Interviewer: The target is a DUF1659 domain-containing protein from Bacillota, with this sequence: MPVTTDFLSNKLQVRSNYGVVDGKEVIKSKTYSHLKETATDDDIYAVAESLASLQVPTMEEVIKIESTLLIPGV

The starting binder is a nanobody: QVQLVESGGGLVQAGGSLRLSCAASGFTSGTDMVAWFRRAPGKEREFVAAILLRNDIAFYTDSVKGRFTISRDHAKNTVSLQMNSLRPEDTAVYYCATADLRTKRNYWGQGTRVTVSA

Here is the predicted structure of the unmutated complex.
């Protein structure tokens, strides 16, 4: 019997470049929680772009972190 | 023209609640997101919560999850931040901001002060 799944969470992680400090690029990750299961990948990317436009650092990567419970089939 | 006016700030004891509102005469069909940021004395401005206007999907920083709720009143064209279980660490000036990815025009309000006493 195939397993079934149960949605647990979606999180948005944005990795941004804060410029060069002491000869090193400063890359920081920020994670935003409480995404609804119905949020599409387009919605998540729009939030990341909107947040980047409101803040100083340059957005490097947008990562979706999806958590799903696997339930044994009967 | 977009004009953002925050309201609802004040002094409250720890454990108390406040509701902030952001009124905008110009939340247009082009506005993608409304967000709340805060700046504590001597600190950098930090993200608190955001709502996508097309489908009301909300996002929160981890430190406020479960205590703060962002919502939109479509009839009044306002965005609210309900802040429950307030802590002294929540003391800051709270700012409403809009993002419009198509025009790249962003607007910030003047801020409303929230003080949480121990």

Which site are we looking at?

Designer: A helical stretch of the target from Asp43 to Leu54, plus strand residue Tyr32 and loop residues including Leu35, Lys36, Ala39 and Gln55. Numbering is sequential along each chain, with no antibody scheme. Every structure and binding outcome here is a computer prediction, not a measurement.

Interviewer: Summarise the binding consequence of p.Leu52Tyr/p.Ala99Met, in the binder's CDR2 and CDR3 loops.

Designer: The starting design has no reliable placement on the target, so the original residues have no assignable contacts. Predicted binding is reduced. The variant cannot be placed either, leaving the drop unexplained.

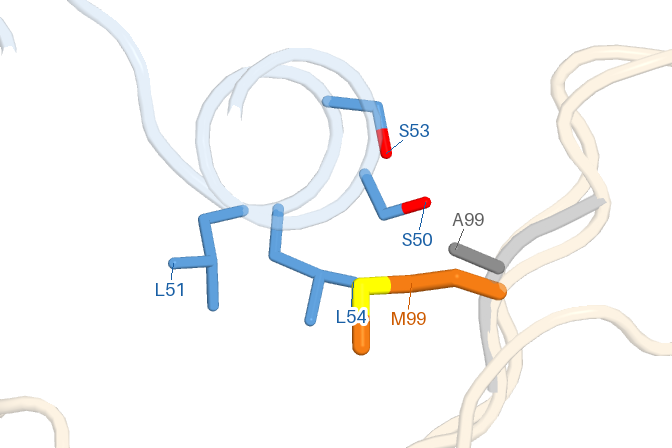
Binder edit p.Ala99Met, with the old side chain gray, the new one orange, and target Ser50, Leu51, Ser53 and Leu54 blue. In every panel, a dashed line is a polar contact in that particular model; some don't hold up in repeat predictions, and the text doesn't count them.

Interviewer: Does p.Met33His/p.Asn55Glu/p.Ile57Leu, at CDR1 and CDR2 positions with no known partners, enhance binding?

Designer: No, it is predicted to reduce binding. It adds polarity and a negative charge, but no dependable binding geometry shows which edit matters.

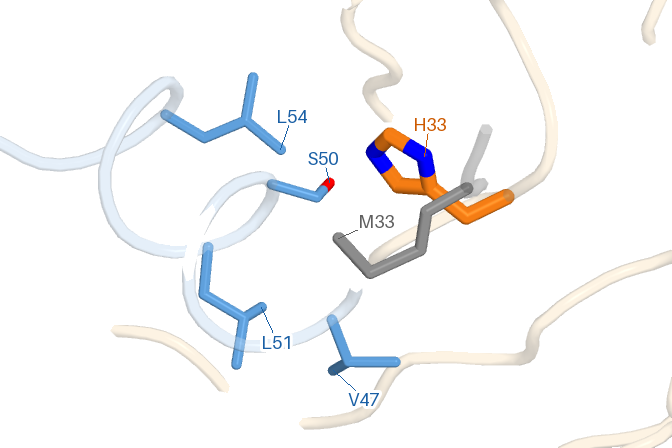
Binder edit p.Met33His with target Val47, Ser50, Leu51 and Leu54.

Interviewer: True or false: p.Met33Phe/p.Leu101Arg, in CDR1 and CDR3, would outperform the starting design.

Designer: False, it is expected to underperform. Contacts are uncertain both before and after the aromatic ring and positive charge arrive.

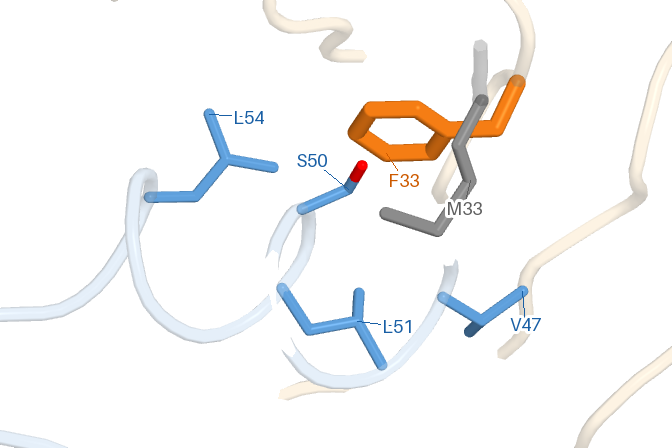
Binder edit p.Met33Phe with target Val47, Ser50, Leu51 and Leu54.

Interviewer: What follows from p.Arg54Tyr/p.Ala99Leu/p.Leu101Tyr, which removes a CDR2 charge and enlarges two CDR3 side chains?

Designer: Weaker predicted binding. The nanobody still has no settled position, so I cannot give a structural cause.

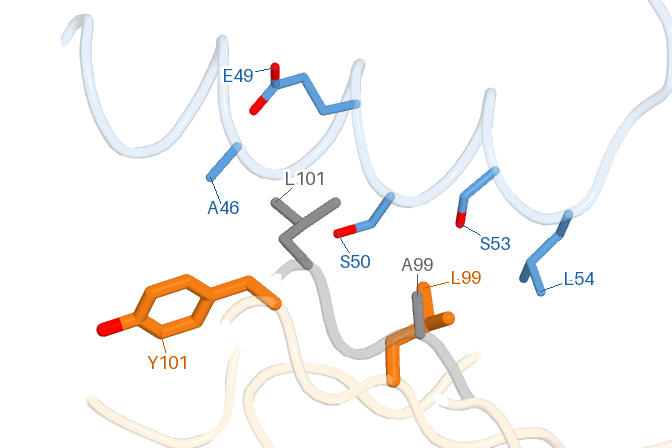
Binder edits p.Ala99Leu/p.Leu101Tyr with target Ala46, Glu49, Ser50, Ser53 and Leu54.

Interviewer: Does p.Ala99Val/p.Leu101Lys enhance binding?

Designer: No, computed binding is essentially unaltered. A branched side chain and a positive charge in CDR3 leave the interface unresolved.

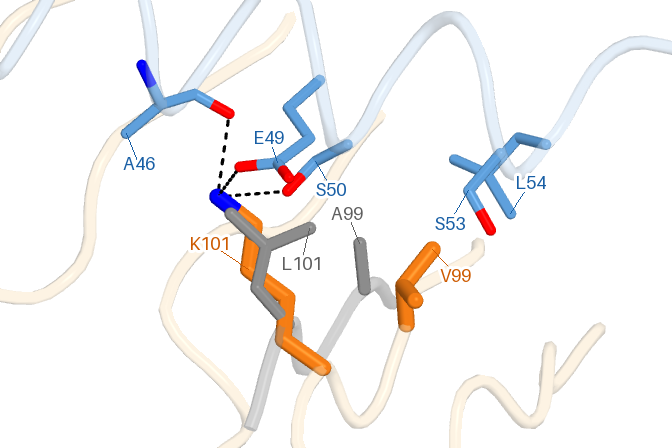
Binder edits p.Ala99Val/p.Leu101Lys with target Ala46, Glu49, Ser50, Ser53 and Leu54.

Interviewer: True or false: p.Leu52Trp/p.Arg54Lys would beat the starting design.

Designer: False, the two are predicted to roughly tie. CDR2 gains a large ring and keeps its charge, still without a credible fit.

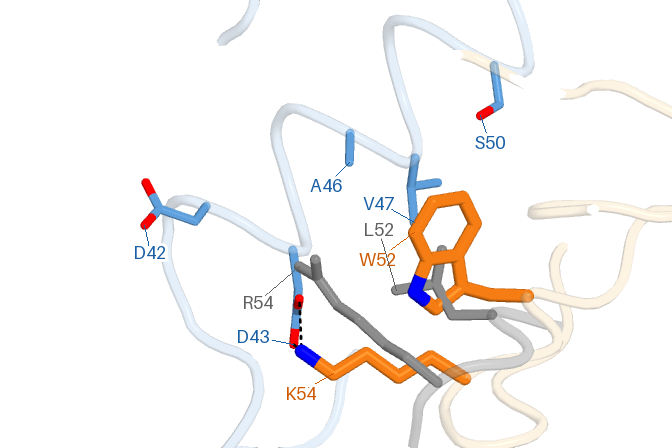
Binder edits p.Leu52Trp/p.Arg54Lys with target Asp42, Asp43, Ala46, Val47 and Ser50.

Interviewer: Summarise the effect of p.Arg54Tyr/p.Ala99Val.

Designer: Little change in predicted binding. With no trustworthy contacts in either design, a tie says little about what these positions would need in a formed interface.

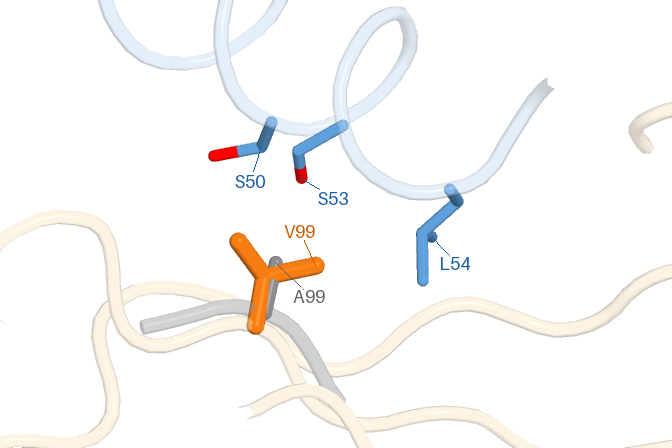
Binder edit p.Ala99Val with target Ser50, Ser53 and Leu54.

Interviewer: Does p.Asp56Glu/p.Ala97Arg, lengthening a CDR2 acid and adding a bulky CDR3 charge, enhance binding?

Designer: No, modelled binding falls, again with no contacts to explain it. The starting design remains the current lead.

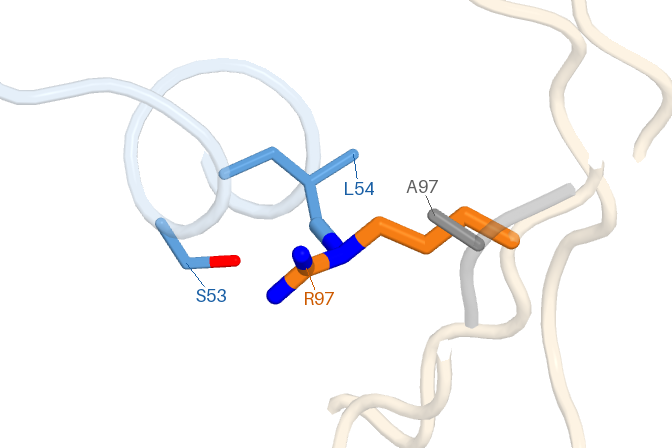
Binder edit p.Ala97Arg with target Ser53 and Leu54.

Interviewer: True or false: p.Ile57Met/p.Phe59Ile, at CDR2 positions with no established contacts, would outperform the current lead.

Designer: True, it is predicted to bind better, and a definite interface appears. Binder Met57 lies against target Ala39, Asp43 and Val47, while binder Ile59 meets target Tyr32, Leu35 and Val47. Flexible methionine and a smaller, branched isoleucine may fit this largely nonpolar patch better, though their contributions cannot be separated. Both edits carry forward.

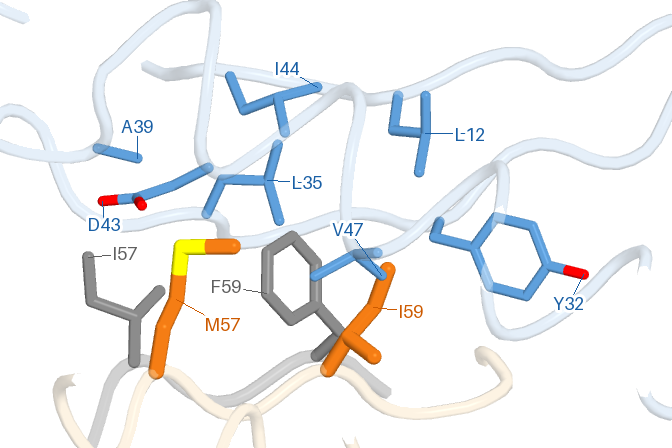
Binder edits p.Ile57Met/p.Phe59Ile with target residues including Tyr32, Leu35, Ala39, Asp43 and Val47.

Interviewer: What does p.Ala99Val/p.Leu101Lys do on this background?

Designer: Binder Ala99 now rests against target Ser50 and Leu54, and binder Leu101 against target Glu49. Predicted binding is reduced, and the placement becomes uncertain. Valine may crowd the helix, or lysine may replace leucine's packing poorly despite the nearby acid. The same pair was neutral earlier, perhaps because there was no defined interface to disturb.

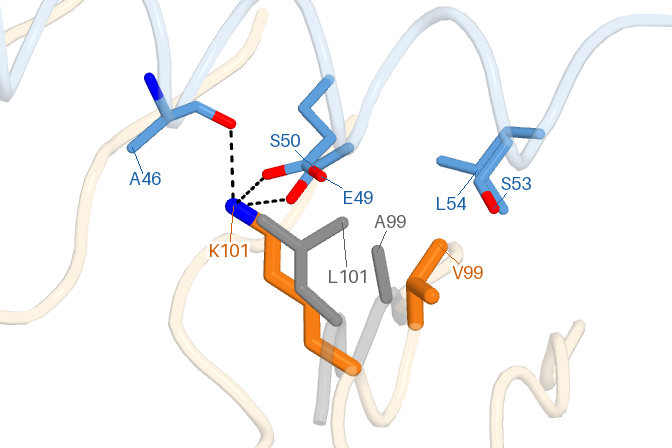
Binder edits p.Ala99Val/p.Leu101Lys with target Ala46, Glu49, Ser50, Ser53 and Leu54.

Interviewer: Does p.Ile59His/p.Leu101Tyr enhance binding?

Designer: The isoleucine touches target Tyr32, Leu35 and Val47, and the leucine touches target Glu49. No, replacing them greatly reduces predicted binding, and the nanobody loses its defined position. Polar histidine may suit that hydrophobic patch badly, although the bulkier tyrosine could also be responsible.

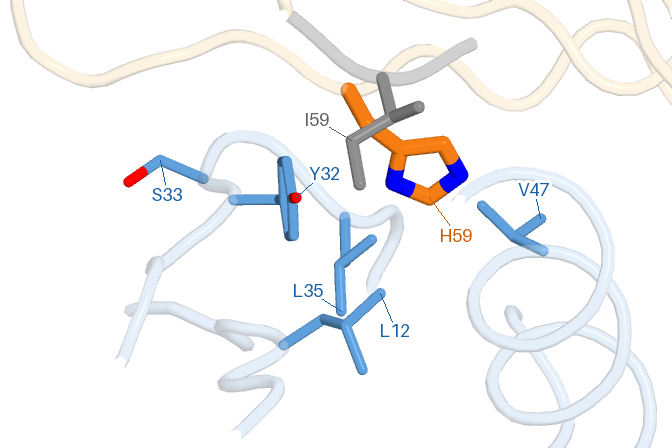
Binder edit p.Ile59His with target Leu12, Tyr32, Ser33, Leu35 and Val47.

Interviewer: True or false: p.Asp32Lys/p.Met33Leu/p.Asn55Ile would outperform the current lead.

Designer: In the binder's CDR1, Asp32 only grazes target Ser50, while Met33 contacts target Val47, Ser50 and Leu51. In CDR2, Asn55 hydrogen-bonds to target Asp43. True, the variant is expected to bind far better, and all three edits carry forward.

Binder Lys32 sits against target Ala46, and binder Leu33 keeps target Val47 and Ser50. Binder Ile55 meets target Ala39 and makes a backbone hydrogen bond with target Lys36. Elsewhere, binder Met57 shifts from target Asp43 and Val47 to Leu35 and Lys36, binder Ile59 loses target Leu35, and binder Asn106 gains a hydrogen bond to target Ser53. Removing an acid near an acidic helix and engaging the adjoining loop could both help, but no single edit can be credited.

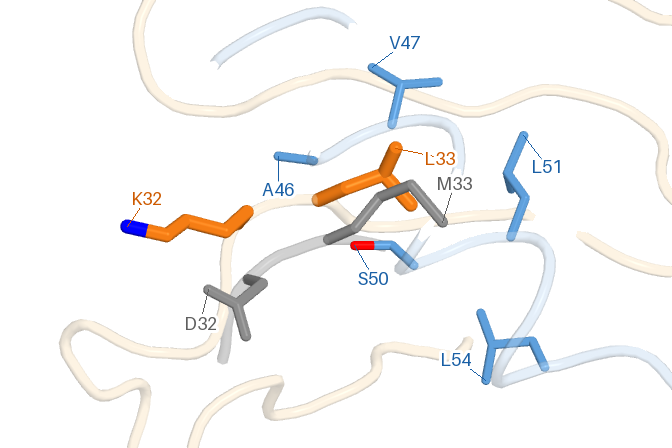
Binder edits p.Asp32Lys/p.Met33Leu with target Ala46, Val47, Ser50, Leu51 and Leu54.

Interviewer: Summarise the consequence of p.Arg54Lys/p.Asn106Ser.

Designer: Binder Arg54 forms a salt bridge with target Asp43. In CDR3, Asn106 hydrogen-bonds to the backbone and side chain of target Ser53 and leans on target Leu54. Predicted binding is about the same, so the current lead stays. Lysine preserves the salt bridge, while the shorter serine only brushes target Ser53 and Leu54. This suggests that either positive residue serves, and that asparagine's hydrogen bonds are dispensable here.

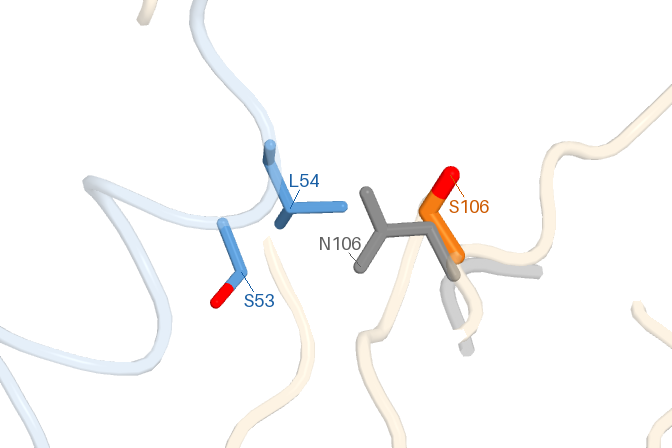
Binder edit p.Asn106Ser with target Ser53 and Leu54.

Interviewer: Does p.Leu52Phe/p.Asp56Phe/p.Asn106Arg enhance binding?

Designer: Binder Leu52 nestles against target Asp43 and Val47, binder Asp56 skims target Lys36, and binder Asn106 holds target Ser53 and Leu54. No, computed binding drops sharply, and no reliable arrangement remains. All three replacements are larger, so crowding is plausible, though I cannot say where.

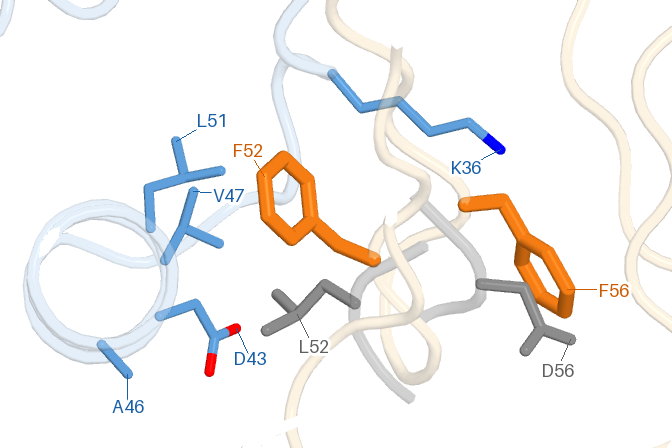
Binder edits p.Leu52Phe/p.Asp56Phe with target Lys36, Asp43, Ala46, Val47 and Leu51.

Interviewer: True or false: p.Lys32Met/p.Leu101Asn would outperform the current lead.

Designer: The lysine contacts target Ala46, and the leucine target Glu49. False, the variant is predicted to underperform by a wide margin. Methionine still reaches target Ala46, but asparagine makes only glancing contact with target Ala46, Glu49 and Ser50. Lost leucine packing may be the cost, since even glutamate offers a nonpolar stem to rest on. Losing lysine's charge near the acidic helix could matter too.

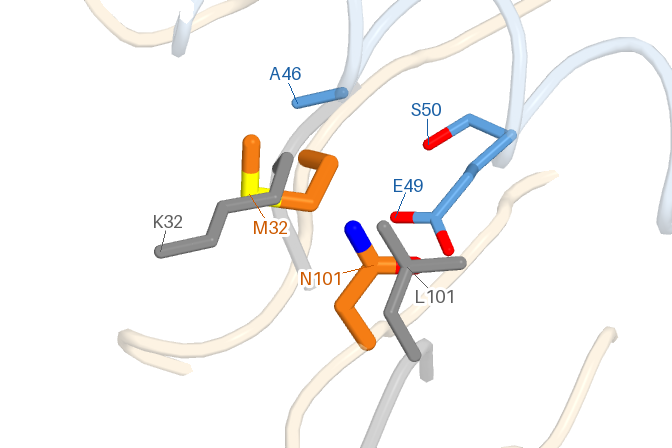
Binder edits p.Lys32Met/p.Leu101Asn with target Ala46, Glu49 and Ser50.

Interviewer: What is the consequence of p.Arg54Tyr/p.Ile55Leu/p.Asn106Ser?

Designer: The arginine pairs with target Asp43, the isoleucine engages target Lys36 and Ala39, and the asparagine meets target Ser53 and Leu54. Predicted binding is greatly reduced.

Tyrosine finds no steady partner, and serine hardly reaches the target. Leucine keeps the backbone hydrogen bond but lies against target Asp43 instead of Ala39. Binder Leu52, Met57 and Ile59 lose target Asp43, Ala39 and Val47 respectively, though binder Leu101 gains target Ala46. Since the serine was tolerated in an earlier variant, the lost salt bridge and disturbed CDR2 packing are the likelier causes.

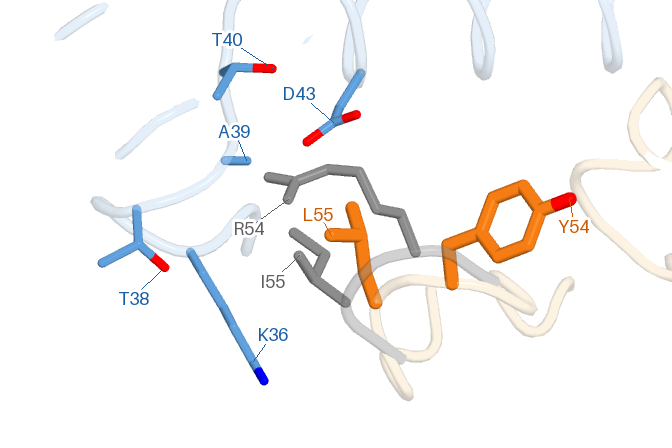
Binder edits p.Arg54Tyr/p.Ile55Leu with target Lys36, Thr38, Ala39, Thr40 and Asp43.

Interviewer: Does p.Ala58Pro/p.Ala99Pro enhance binding?

Designer: In the current lead, Ala58 in CDR2 has no consistent target contact, and Ala99 in CDR3 touches target Leu54. Yes, predicted binding improves, and both edits are kept. Binder Pro58 still lacks a steady partner, while binder Pro99 spans target Ser50, Ser53 and Leu54. Its compact ring may fit the helix where branched valine perhaps does not. Either proline could also stiffen its loop in a useful shape, so the gain belongs to the pair.

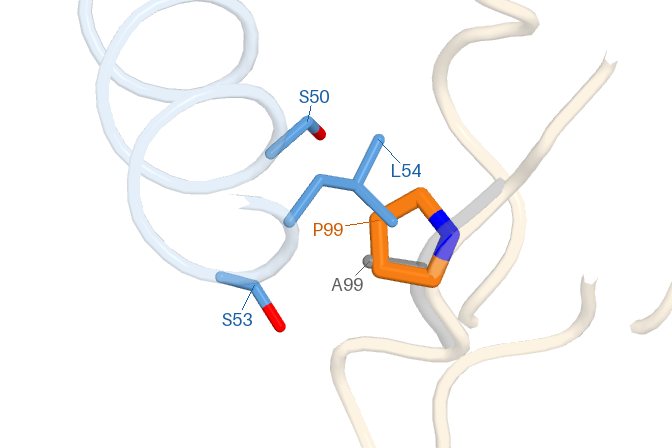
Binder edit p.Ala99Pro with target Ser50, Ser53 and Leu54.

Interviewer: Which design comes out best overall?

Designer: The one carrying p.Asp32Lys/p.Met33Leu/p.Asn55Ile/p.Ile57Met/p.Ala58Pro/p.Phe59Ile/p.Ala99Pro. It has a confidently modelled interface and is predicted to bind far better than the start.

Its sequence is: QVQLVESGGGLVQAGGSLRLSCAASGFTSGTKLVAWFRRAPGKEREFVAAILLRIDMPIYTDSVKGRFTISRDHAKNTVSLQMNSLRPEDTAVYYCATPDLRTKRNYWGQGTRVTVSA

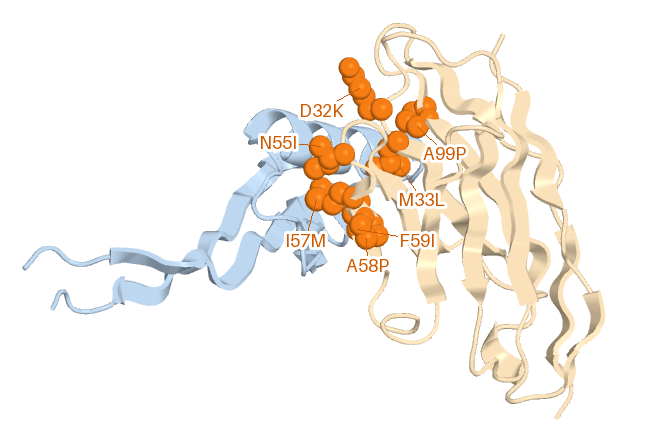
The final complex, with the target pale blue, the binder pale orange and side chains that differ from the start as orange spheres.

Interviewer: What does this target want from a binder?

Designer: The predictions favor mostly nonpolar packing along the helix and its neighbouring loop. Binder Leu33 and Leu52 cover the region around target Val47. Binder Ile55, Met57 and Ile59 extend that cover across target Ala39, Lys36, Leu35 and Tyr32. Further along the helix, compact Ala97 and Pro99 join the binder's framework residues Phe37 and Trp108 around target Leu54, while framework Phe47 meets target Tyr32 and Leu51. No variant tests those framework contacts.

They also favor arginine or lysine at binder position 54 to pair with target Asp43, and designs with lysine at 32 and leucine at 101 against target Ala46 and Glu49. Hydrogen bonding from binder position 106 appears less important.

The predictions argue against combinations that remove the salt bridge, put more polar residues at binder positions 59 or 101, or add bulk at 52, 56 and 106 together. Because every variant combines edits, each preference for a single position remains an inference.